The target is a DUF1579 domain-containing protein from Bacteroidota.

Target sequence: MRIIVLIIIGLNFTFSAYTQEKTESVDQLNFMVGKWDGNGWILGKDRIKKHFSQSEIIQSKVKGRALIVNGLGYEIDSTGAITDREIHEAFGIISYNNERKTVTMISFSSMKGRMESDMMILGEKKLQWSFKDEKSGATIRFTEDFSKENKWSEIGEVSMDGENWHQFFEMNLSKQ

Starting minibinder: SAKELLRKFKELLRKAPEDGDPSPDSLLALNALFEELRKAAKDDPELQKAAREFWKAYLEYMDEERERRR

The two are predicted to dock like this:
């Protein structure tokens, strides 16, 4: 349960550096807007993959000053059936933060509460964010790839040294 | 080294929350350390033994924390 919550929080982070140049608009991220559905997996505490069904709804608001993100995931059982066990619910607001001079997301999830994260651009329609957990010393990163038309691919990775990365999460969504 | 990786494992367990399970981030960190031990142990029997003991200690820690919270 708790591991799933952390991984779902990471699903909320996507942006490009273009919006950081001159405007309070995030219109350059409109490729993210839409309804997205698909499947993924996350390593459980016994290092066995737990499969899930995920939906994300991303909408542009306030004439492009913000995107809102609604995520909801359900566990898939060993027979491949989608259960009614909710593993994640999250809400996020993506906007330009004038004080930090970058695009950020403020997010709320069922297990992590409120957090704010900064975005890093890796390439055209490819984004990454990371954070360091002070208690464990681990760095966790999520890489989001929208470069294939109507596809959203994402992986989550963890490292103890910033050089060797181990995947613990993956999801692949298609735009409805 | 195996000794250093096991030392990092023990330190991480000492930082676990006092009121229950290791945090989700701590569990990811333990998984990363285990994977590094497995890679280091590929051609080293002493490291292979250390990797198995490392995982056993992790599982025992998880069992002890579950019992403490019941």
């Amino acid at each position: 349960m708790r591991i799933i919550v952390l991984i779902i929080i990471g699903l909320n982070f996507t942006f490009s550096a273009y919006t950081q140049e001159k405007t309070e608009s995030v219109d350059q991220l409109n490729f993210m807007v839409g309804k997205w559905d698909g499947n993924g997996w996350i390593l459980g505490k016994d290092r066995i993959k737990k499969h899930f069904s995920q939906s994300e709804i991303i909408q542009s608001k306030v004439k492009g000053r913000a995107l809102i993100v609604n995520g909801l995931g359900y566990e898939i059982d060993s027979t491949g059936a989608i259960t009614d066990r909710e593993i994640h619910e999250a809400f996020g607001i993506i906007s330009y933060n004038n004080e930090r001079k970058t695009v950020t997301m403020i997010s709320f999830s069922s297990m992590k509460g409120r957090m704010e994260s900064d975005m890093m651009i890796l390439g055209e329609k490819k984004l990454q964010w990371s954070f360091k957990d002070e208690k464990s010393g681990a760095t966790i990163r999520f890489t989001e790839d929208f470069s294939k038309e109507n596809k959203w691919s994402e992986i989550g990775e963890v490292s103890m040294d910033g050089e060797n990365w181990h995947q613990f999460f993956e999801m692949n969504l298609s735009k409805q | 080294s195996a000794k250093e990786l096991l030392r990092k494992f023990k330190e991480l367990l000492r930082k676990a929350p006092e009121d229950g399970d290791p945090s989700p981030d701590s569990l990811l960190a333990l998984n990363a350390l285990f994977e590094e031990l497995r890679k280091a142990a590929k051609d080293d029997p002493e490291l292979q033994k250390a990797a198995r003991e490392f995982w056993k200690a992790y599982l025992e820690y998880m069992d002890e924390e579950r019992e403490r919270r019941r």

All structures and binding effects here were computed, not measured, so read each as a prediction.

The first round combined Lys15Asn + Glu36Asp. The binder's Lys15, on helix 1, grazed the target's Lys135, while Glu36, on helix 2, lay against the target's Asn164 and hydrogen-bonded to His166. The target was predicted to find this an essentially unchanged partner, and the starting design stayed. Asn15 made no lasting contact. The shorter Asp36 kept the hydrogen bond but sat near the target's Asp161, a like charge.

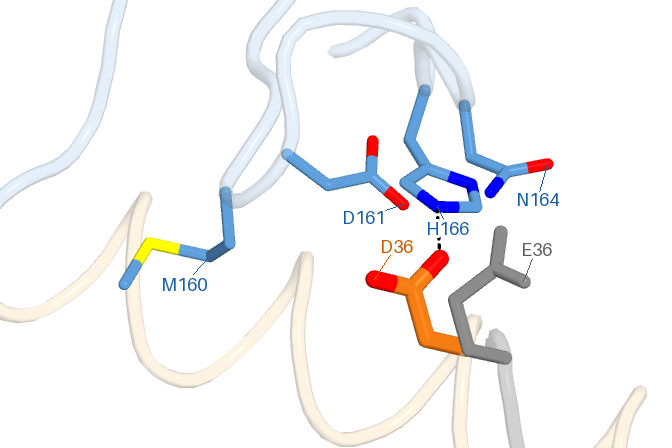
Glu36Asp beside the target's Asp161, Asn164 and His166, with the old side chain gray, the new one orange and target residues blue. Here and below, any dashes link polar atoms that lie close in one sampled model; the text counts only contacts that most of the models share.

Next came Glu36Val + Trp55Tyr, replacing that same glutamate and a helix 3 tryptophan that rested on the target's Arg47. Predicted binding worsened sharply, and both changes were dropped. The binder could not be placed with confidence. Valine cannot hydrogen-bond to His166 and tyrosine offers Arg47 a smaller ring, so either could have been responsible.

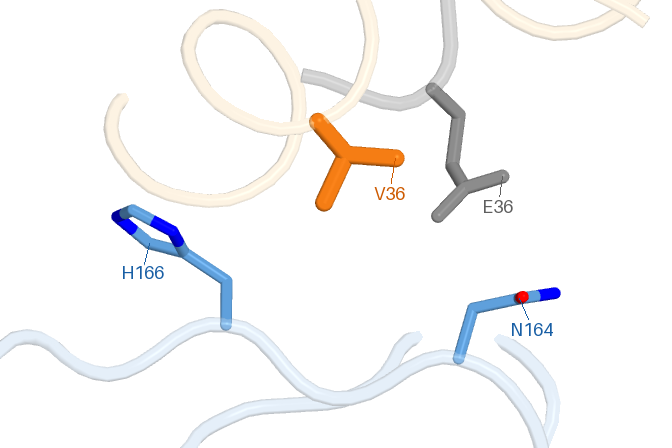
Glu36Val with the target's Asn164 and His166.

Pro24Tyr + Leu28Gln + Lys39Ile altered helix 2. Pro24 had no steady contact, Leu28 sat on the target's Ile140, Val158 and Phe168, and Lys39 brushed Asn164 and His166. The computed verdict was no real change, so none was kept. Tyr24 reached the target's Met111, Gln28 traded Ile140 for a hydrogen bond to the Leu43 backbone, and Ile39 was out of contact. Gains and losses may have canceled.

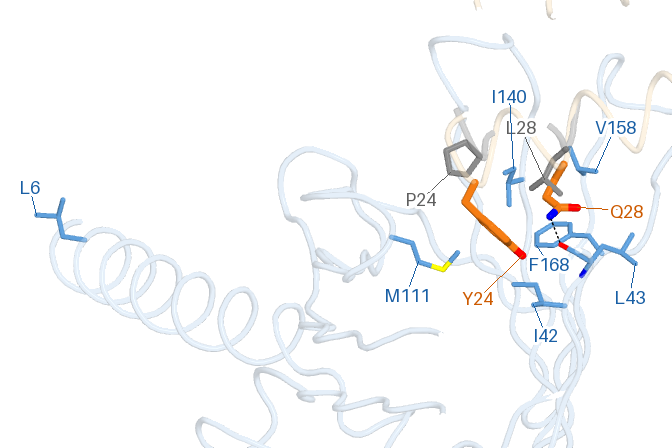
Pro24Tyr and Leu28Gln among the target's Ile42, Leu43, Met111, Ile140, Val158 and Phe168.

Round four tried Pro24Tyr alone, replacing the non-contacting proline. Modeled binding improved, making this the best design so far. The tyrosine settled against the target's Ile42, Met111 and Phe168 and hydrogen-bonded to the Leu43 backbone, a natural fit for a greasy ring with a polar tip. In hindsight, Leu28Gln or Lys39Ile had probably masked this benefit.

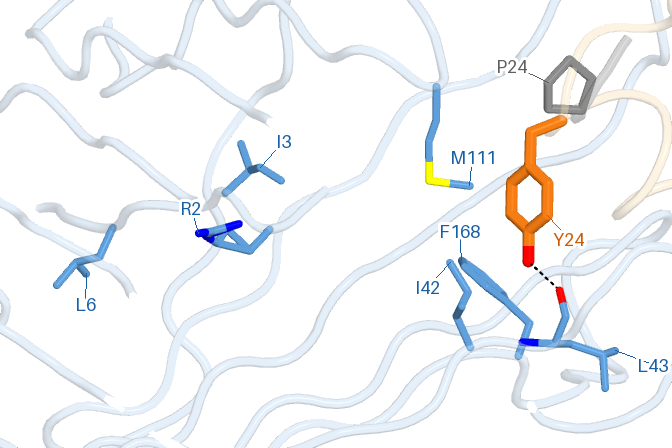
Pro24Tyr with the target's Ile42, Leu43, Met111 and Phe168.

Ala29Val + Asn31Leu changed two helix 2 residues that touched the target's Met160 and Arg47, respectively. The expected effect on affinity was detrimental, and the pair was discarded. Val29 added the target's Ser136 and Leu31 added Leu43, but the binder's Glu35 lost its salt bridge to Arg47, and Leu12 and Asp25 also lost contacts. The extra bulk may have shifted how the helix sat.

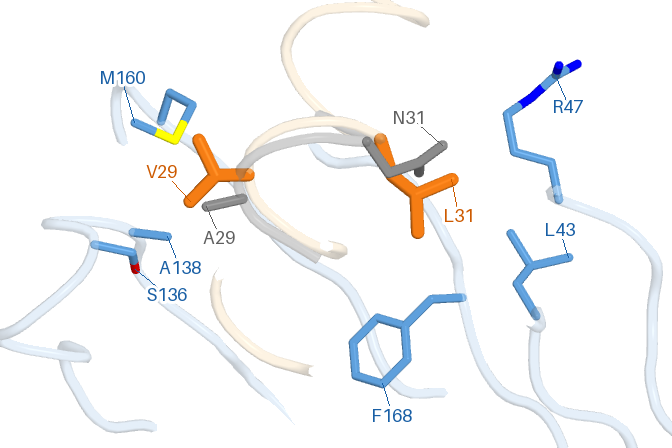
Ala29Val and Asn31Leu near the target's Leu43, Arg47, Ser136 and Met160.

Glu35Phe + Glu36Arg replaced neighboring acids. Both touched the target's His166, and Glu35 also paired with Arg47. The prediction was strongly unfavorable, and neither was retained. No reliable pose emerged to explain it, though swapping two negative charges for a ring and a positive charge may suit a surface bearing Arg47 and His166 poorly.

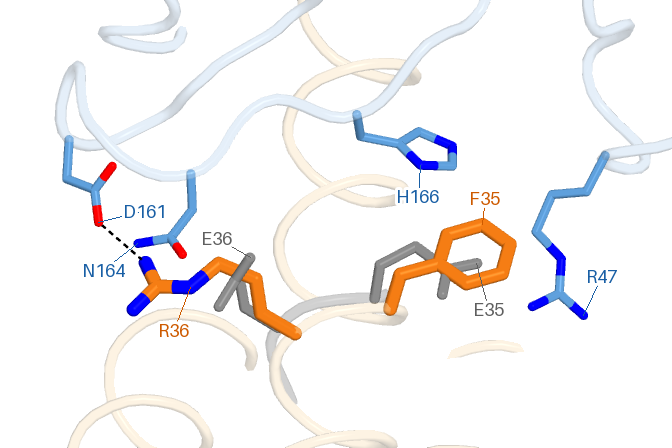
Glu35Phe and Glu36Arg by the target's Arg47, Asp161, Asn164 and His166.

Round seven paired Ser26Thr + Glu36Asp. Ser26, on helix 2, skimmed the target's Asp133, Lys135 and Ser136, and Glu36 still held His166. The models gave the target a tighter partner, and both changes were carried forward. Thr26 only grazed Ser136, while Asp36 again kept its hydrogen bond close to Asp161. These contacts do not explain the gain.

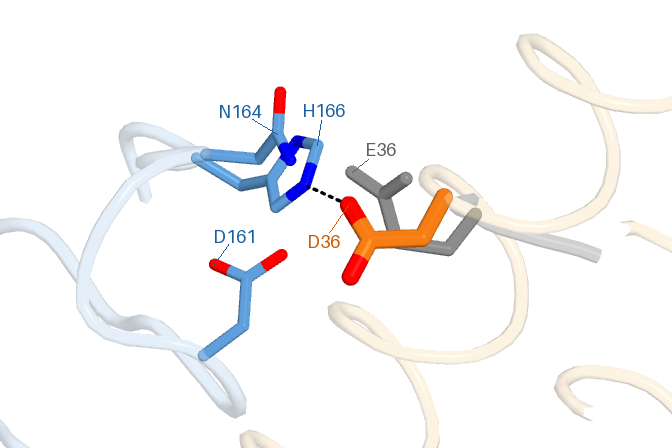
Glu36Asp with the target's Asp161, Asn164 and His166.

In Pro17Arg + Asn31Trp, the helix 1 proline had no stable contact and the asparagine hydrogen-bonded to the target's Arg47. Binding was predicted to improve, and this became the best design so far. Arg17 stayed clear of the target, while Trp31 spread across its Leu43, Arg47, Val158, His166 and Gln167. That broad ring, well suited to lying against arginine, was the likelier contributor, though it was not tested alone.

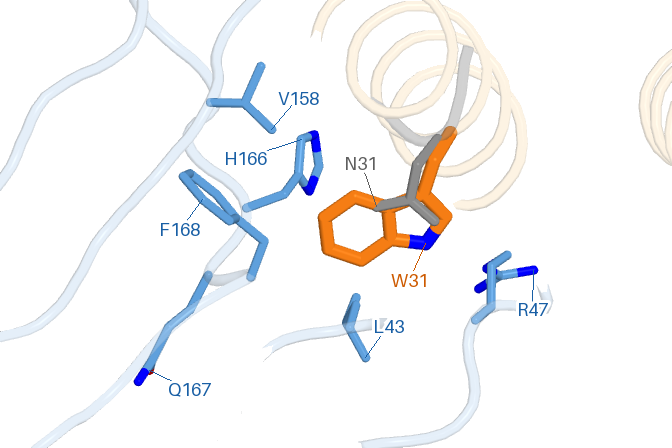
Asn31Trp among the target's Leu43, Arg47, Val158, His166 and Gln167.

Ala32Leu enlarged a helix 2 residue that sat against the target's Val158. The computed result was a heavy loss, and alanine stayed. With no convincing complex to inspect, the simplest inference is that this spot had room for a methyl group but not a leucine.

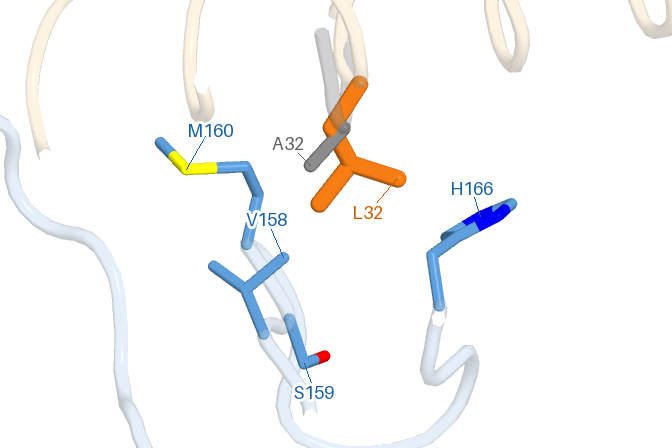
Ala32Leu near the target's Val158, Ser159, Met160 and His166.

Then came Asp25Phe + Leu27Phe + Met62Leu. On helix 2, Asp25 formed a salt bridge with the target's Lys112 and touched Ile140, but also lay against the like-charged Asp133. Leu27 and helix 3's Met62 both leaned on the target's Lys45. Against the best design so far, predicted binding improved, and all three were adopted. Phe25 covered the target's Met111, Lys112, Phe131, Asp133 and Ile140, Phe27 stretched along Leu43, Gly44, Lys45 and Arg47, and Leu62 stayed on Lys45. Added nonpolar packing and relief of the repulsion plausibly outweighed the lost salt bridge.

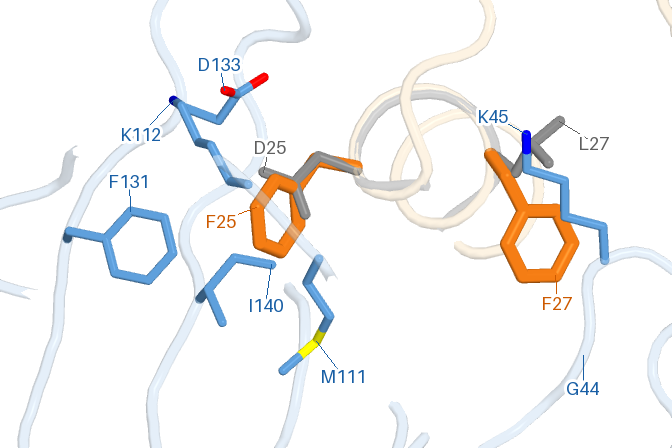
Asp25Phe and Leu27Phe with the target's Gly44, Lys45, Met111, Lys112, Phe131, Asp133 and Ile140.

Phe25Leu + Phe27Leu shrank the rings covering the target's Phe131 patch and Lys45 loop. Little effect on affinity was expected, and the phenylalanines remained. Leu25 kept its predecessor's contacts apart from Met111, while Leu27 touched only Lys45. Position 25 seemed to need a nonpolar side chain more than a ring.

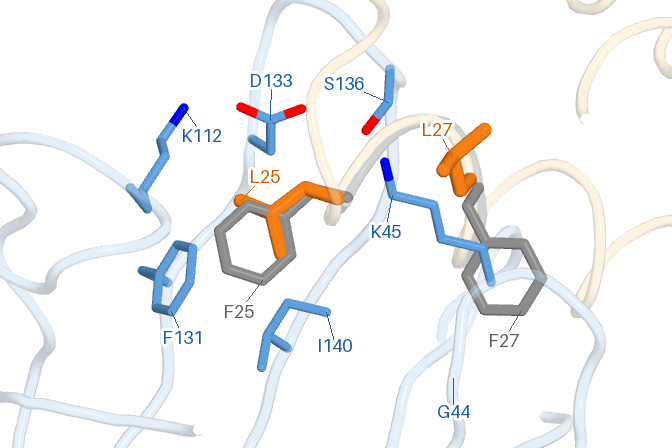
Phe25Leu and Phe27Leu with the target's Gly44, Lys45, Lys112, Phe131, Asp133 and Ile140.

Leu33Ile + Glu35Leu changed helix 2 residues resting on the target's Met160 and His166, respectively. The modeled effect was neutral, and neither was taken up. Each new side chain kept the same neighbor. Glu35 had already lost its salt bridge in round ten, which may be why its charge was dispensable.

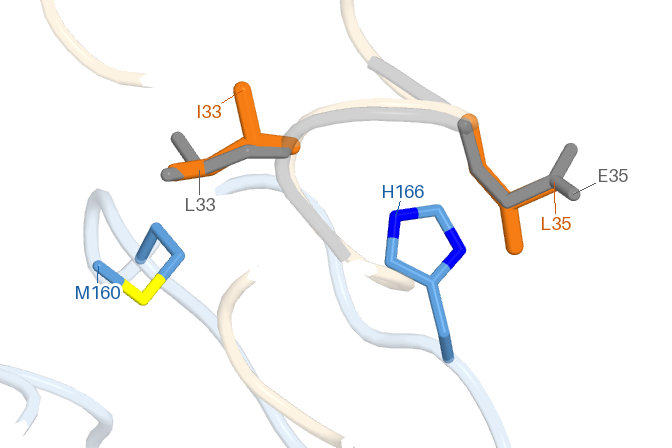
Leu33Ile and Glu35Leu beside the target's Met160 and His166.

Tyr24Glu + Asp36Leu replaced the ring on the target's Ile42, Lys45, Met111 and Phe168, along with the acid bonded to His166. The target was predicted to find this a looser partner, so both were set aside. Glu24 kept Met111 and bonded to the target's Lys112 backbone, but gave up the rest of that patch and the Leu43 bond. Leu36 touched Asp161 and Asn164 and lost His166. Either loss could account for the decline.

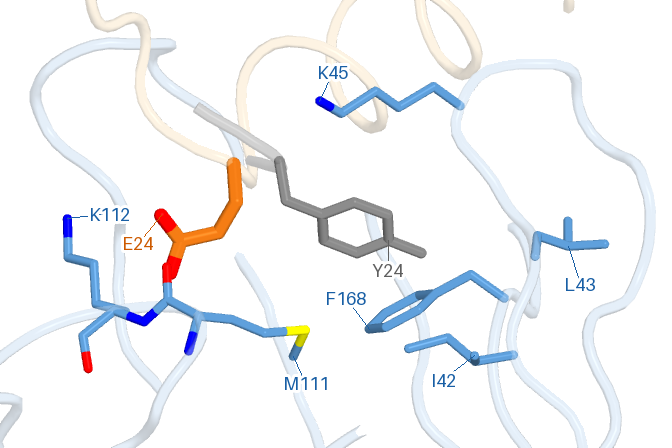
Tyr24Glu among the target's Ile42, Leu43, Lys45, Met111, Lys112 and Phe168.

In Ala29Gly + Lys39Gln + Leu59Ser, the alanine lay on the target's Met160, the lysine grazed Asn164, and the helix 3 leucine had no regular contact. Computed binding held, and the changes were not kept. Gly29 only brushed the target's Ala138 and Met160, and the other two made no steady contact, suggesting that little depended on these side chains.

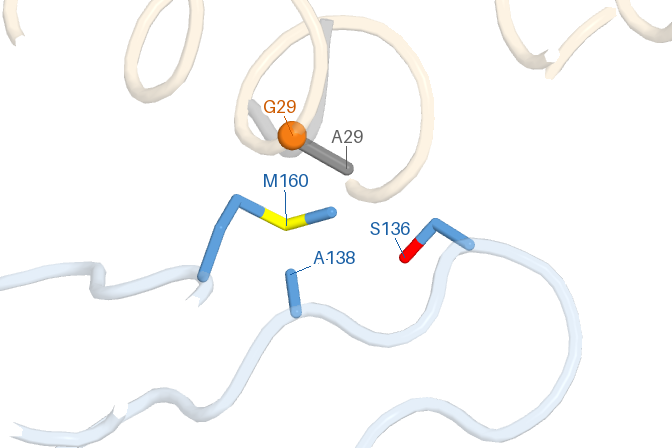
Ala29Gly near the target's Ser136, Ala138 and Met160.

Lys15Arg swapped a helix 1 residue that by now had no consistent contact. The prediction was no appreciable change, and lysine stayed. Arg15 hydrogen-bonded to the backbone of the target's Lys135, but such a bond at the rim probably gains little over one to water.

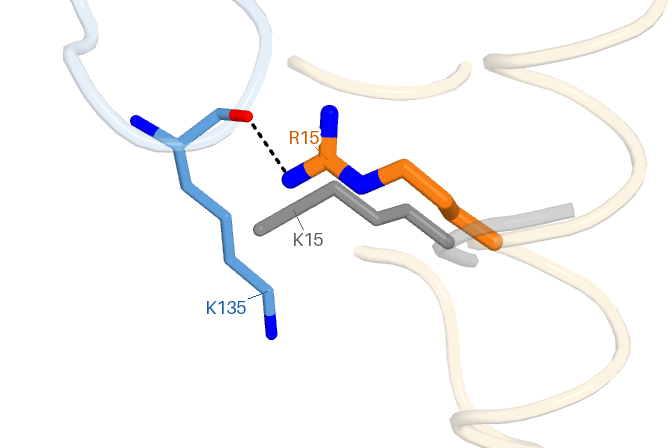
Lys15Arg with the target's Lys135.

Phe27Gly removed the ring lying along the target's Leu43, Gly44, Lys45 and Arg47. Relative to the best design so far, modeled binding was about the same, and Phe27 was retained. Glycine made no lasting contact, so the ring apparently added little despite its reach. That points to Asp25Phe as the likelier source of round ten's gain, although Met62Leu was never tested separately.

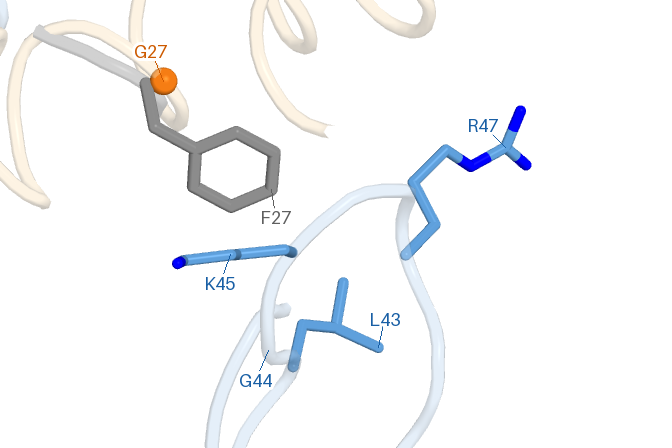
Phe27Gly with the target's Leu43, Gly44, Lys45 and Arg47.

The best design overall came from round ten and carried Pro17Arg + Pro24Tyr + Asp25Phe + Ser26Thr + Leu27Phe + Asn31Trp + Glu36Asp + Met62Leu. It was predicted to bind far better than the start, with a confidently modeled interface.

Final sequence: SAKELLRKFKELLRKAREDGDPSYFTFLALWALFEDLRKAAKDDPELQKAAREFWKAYLEYLDEERERRR

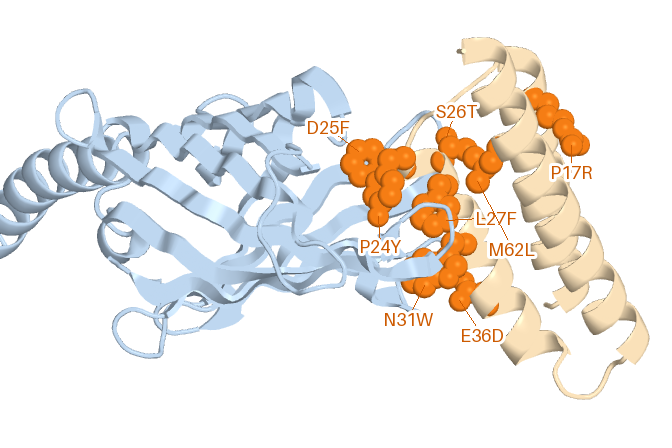
The final complex, with the target pale blue, the binder pale orange and side chains that differ from the start as orange spheres.

For this target, the predictions favor a binder whose helix 2 lays nonpolar side chains across the target's strands. That means tyrosine at binder position 24 for the target's Ile42, Met111 and Phe168, phenylalanine or leucine at 25 for Phe131 and Ile140, and probably leucine at 28 for Val158 and Phe168 and tryptophan at 31 between Arg47 and His166. They also favor a small residue at 32, against Val158, and an acid at 36 that can hydrogen-bond to His166. Binder positions 15, 27, 33 and 39 look forgiving. The clearest thing to avoid is bulk at 32. Charge at 24, loss of the acid at 36 and replacement of the binder's Trp55 also look risky, though each was seen only alongside another change.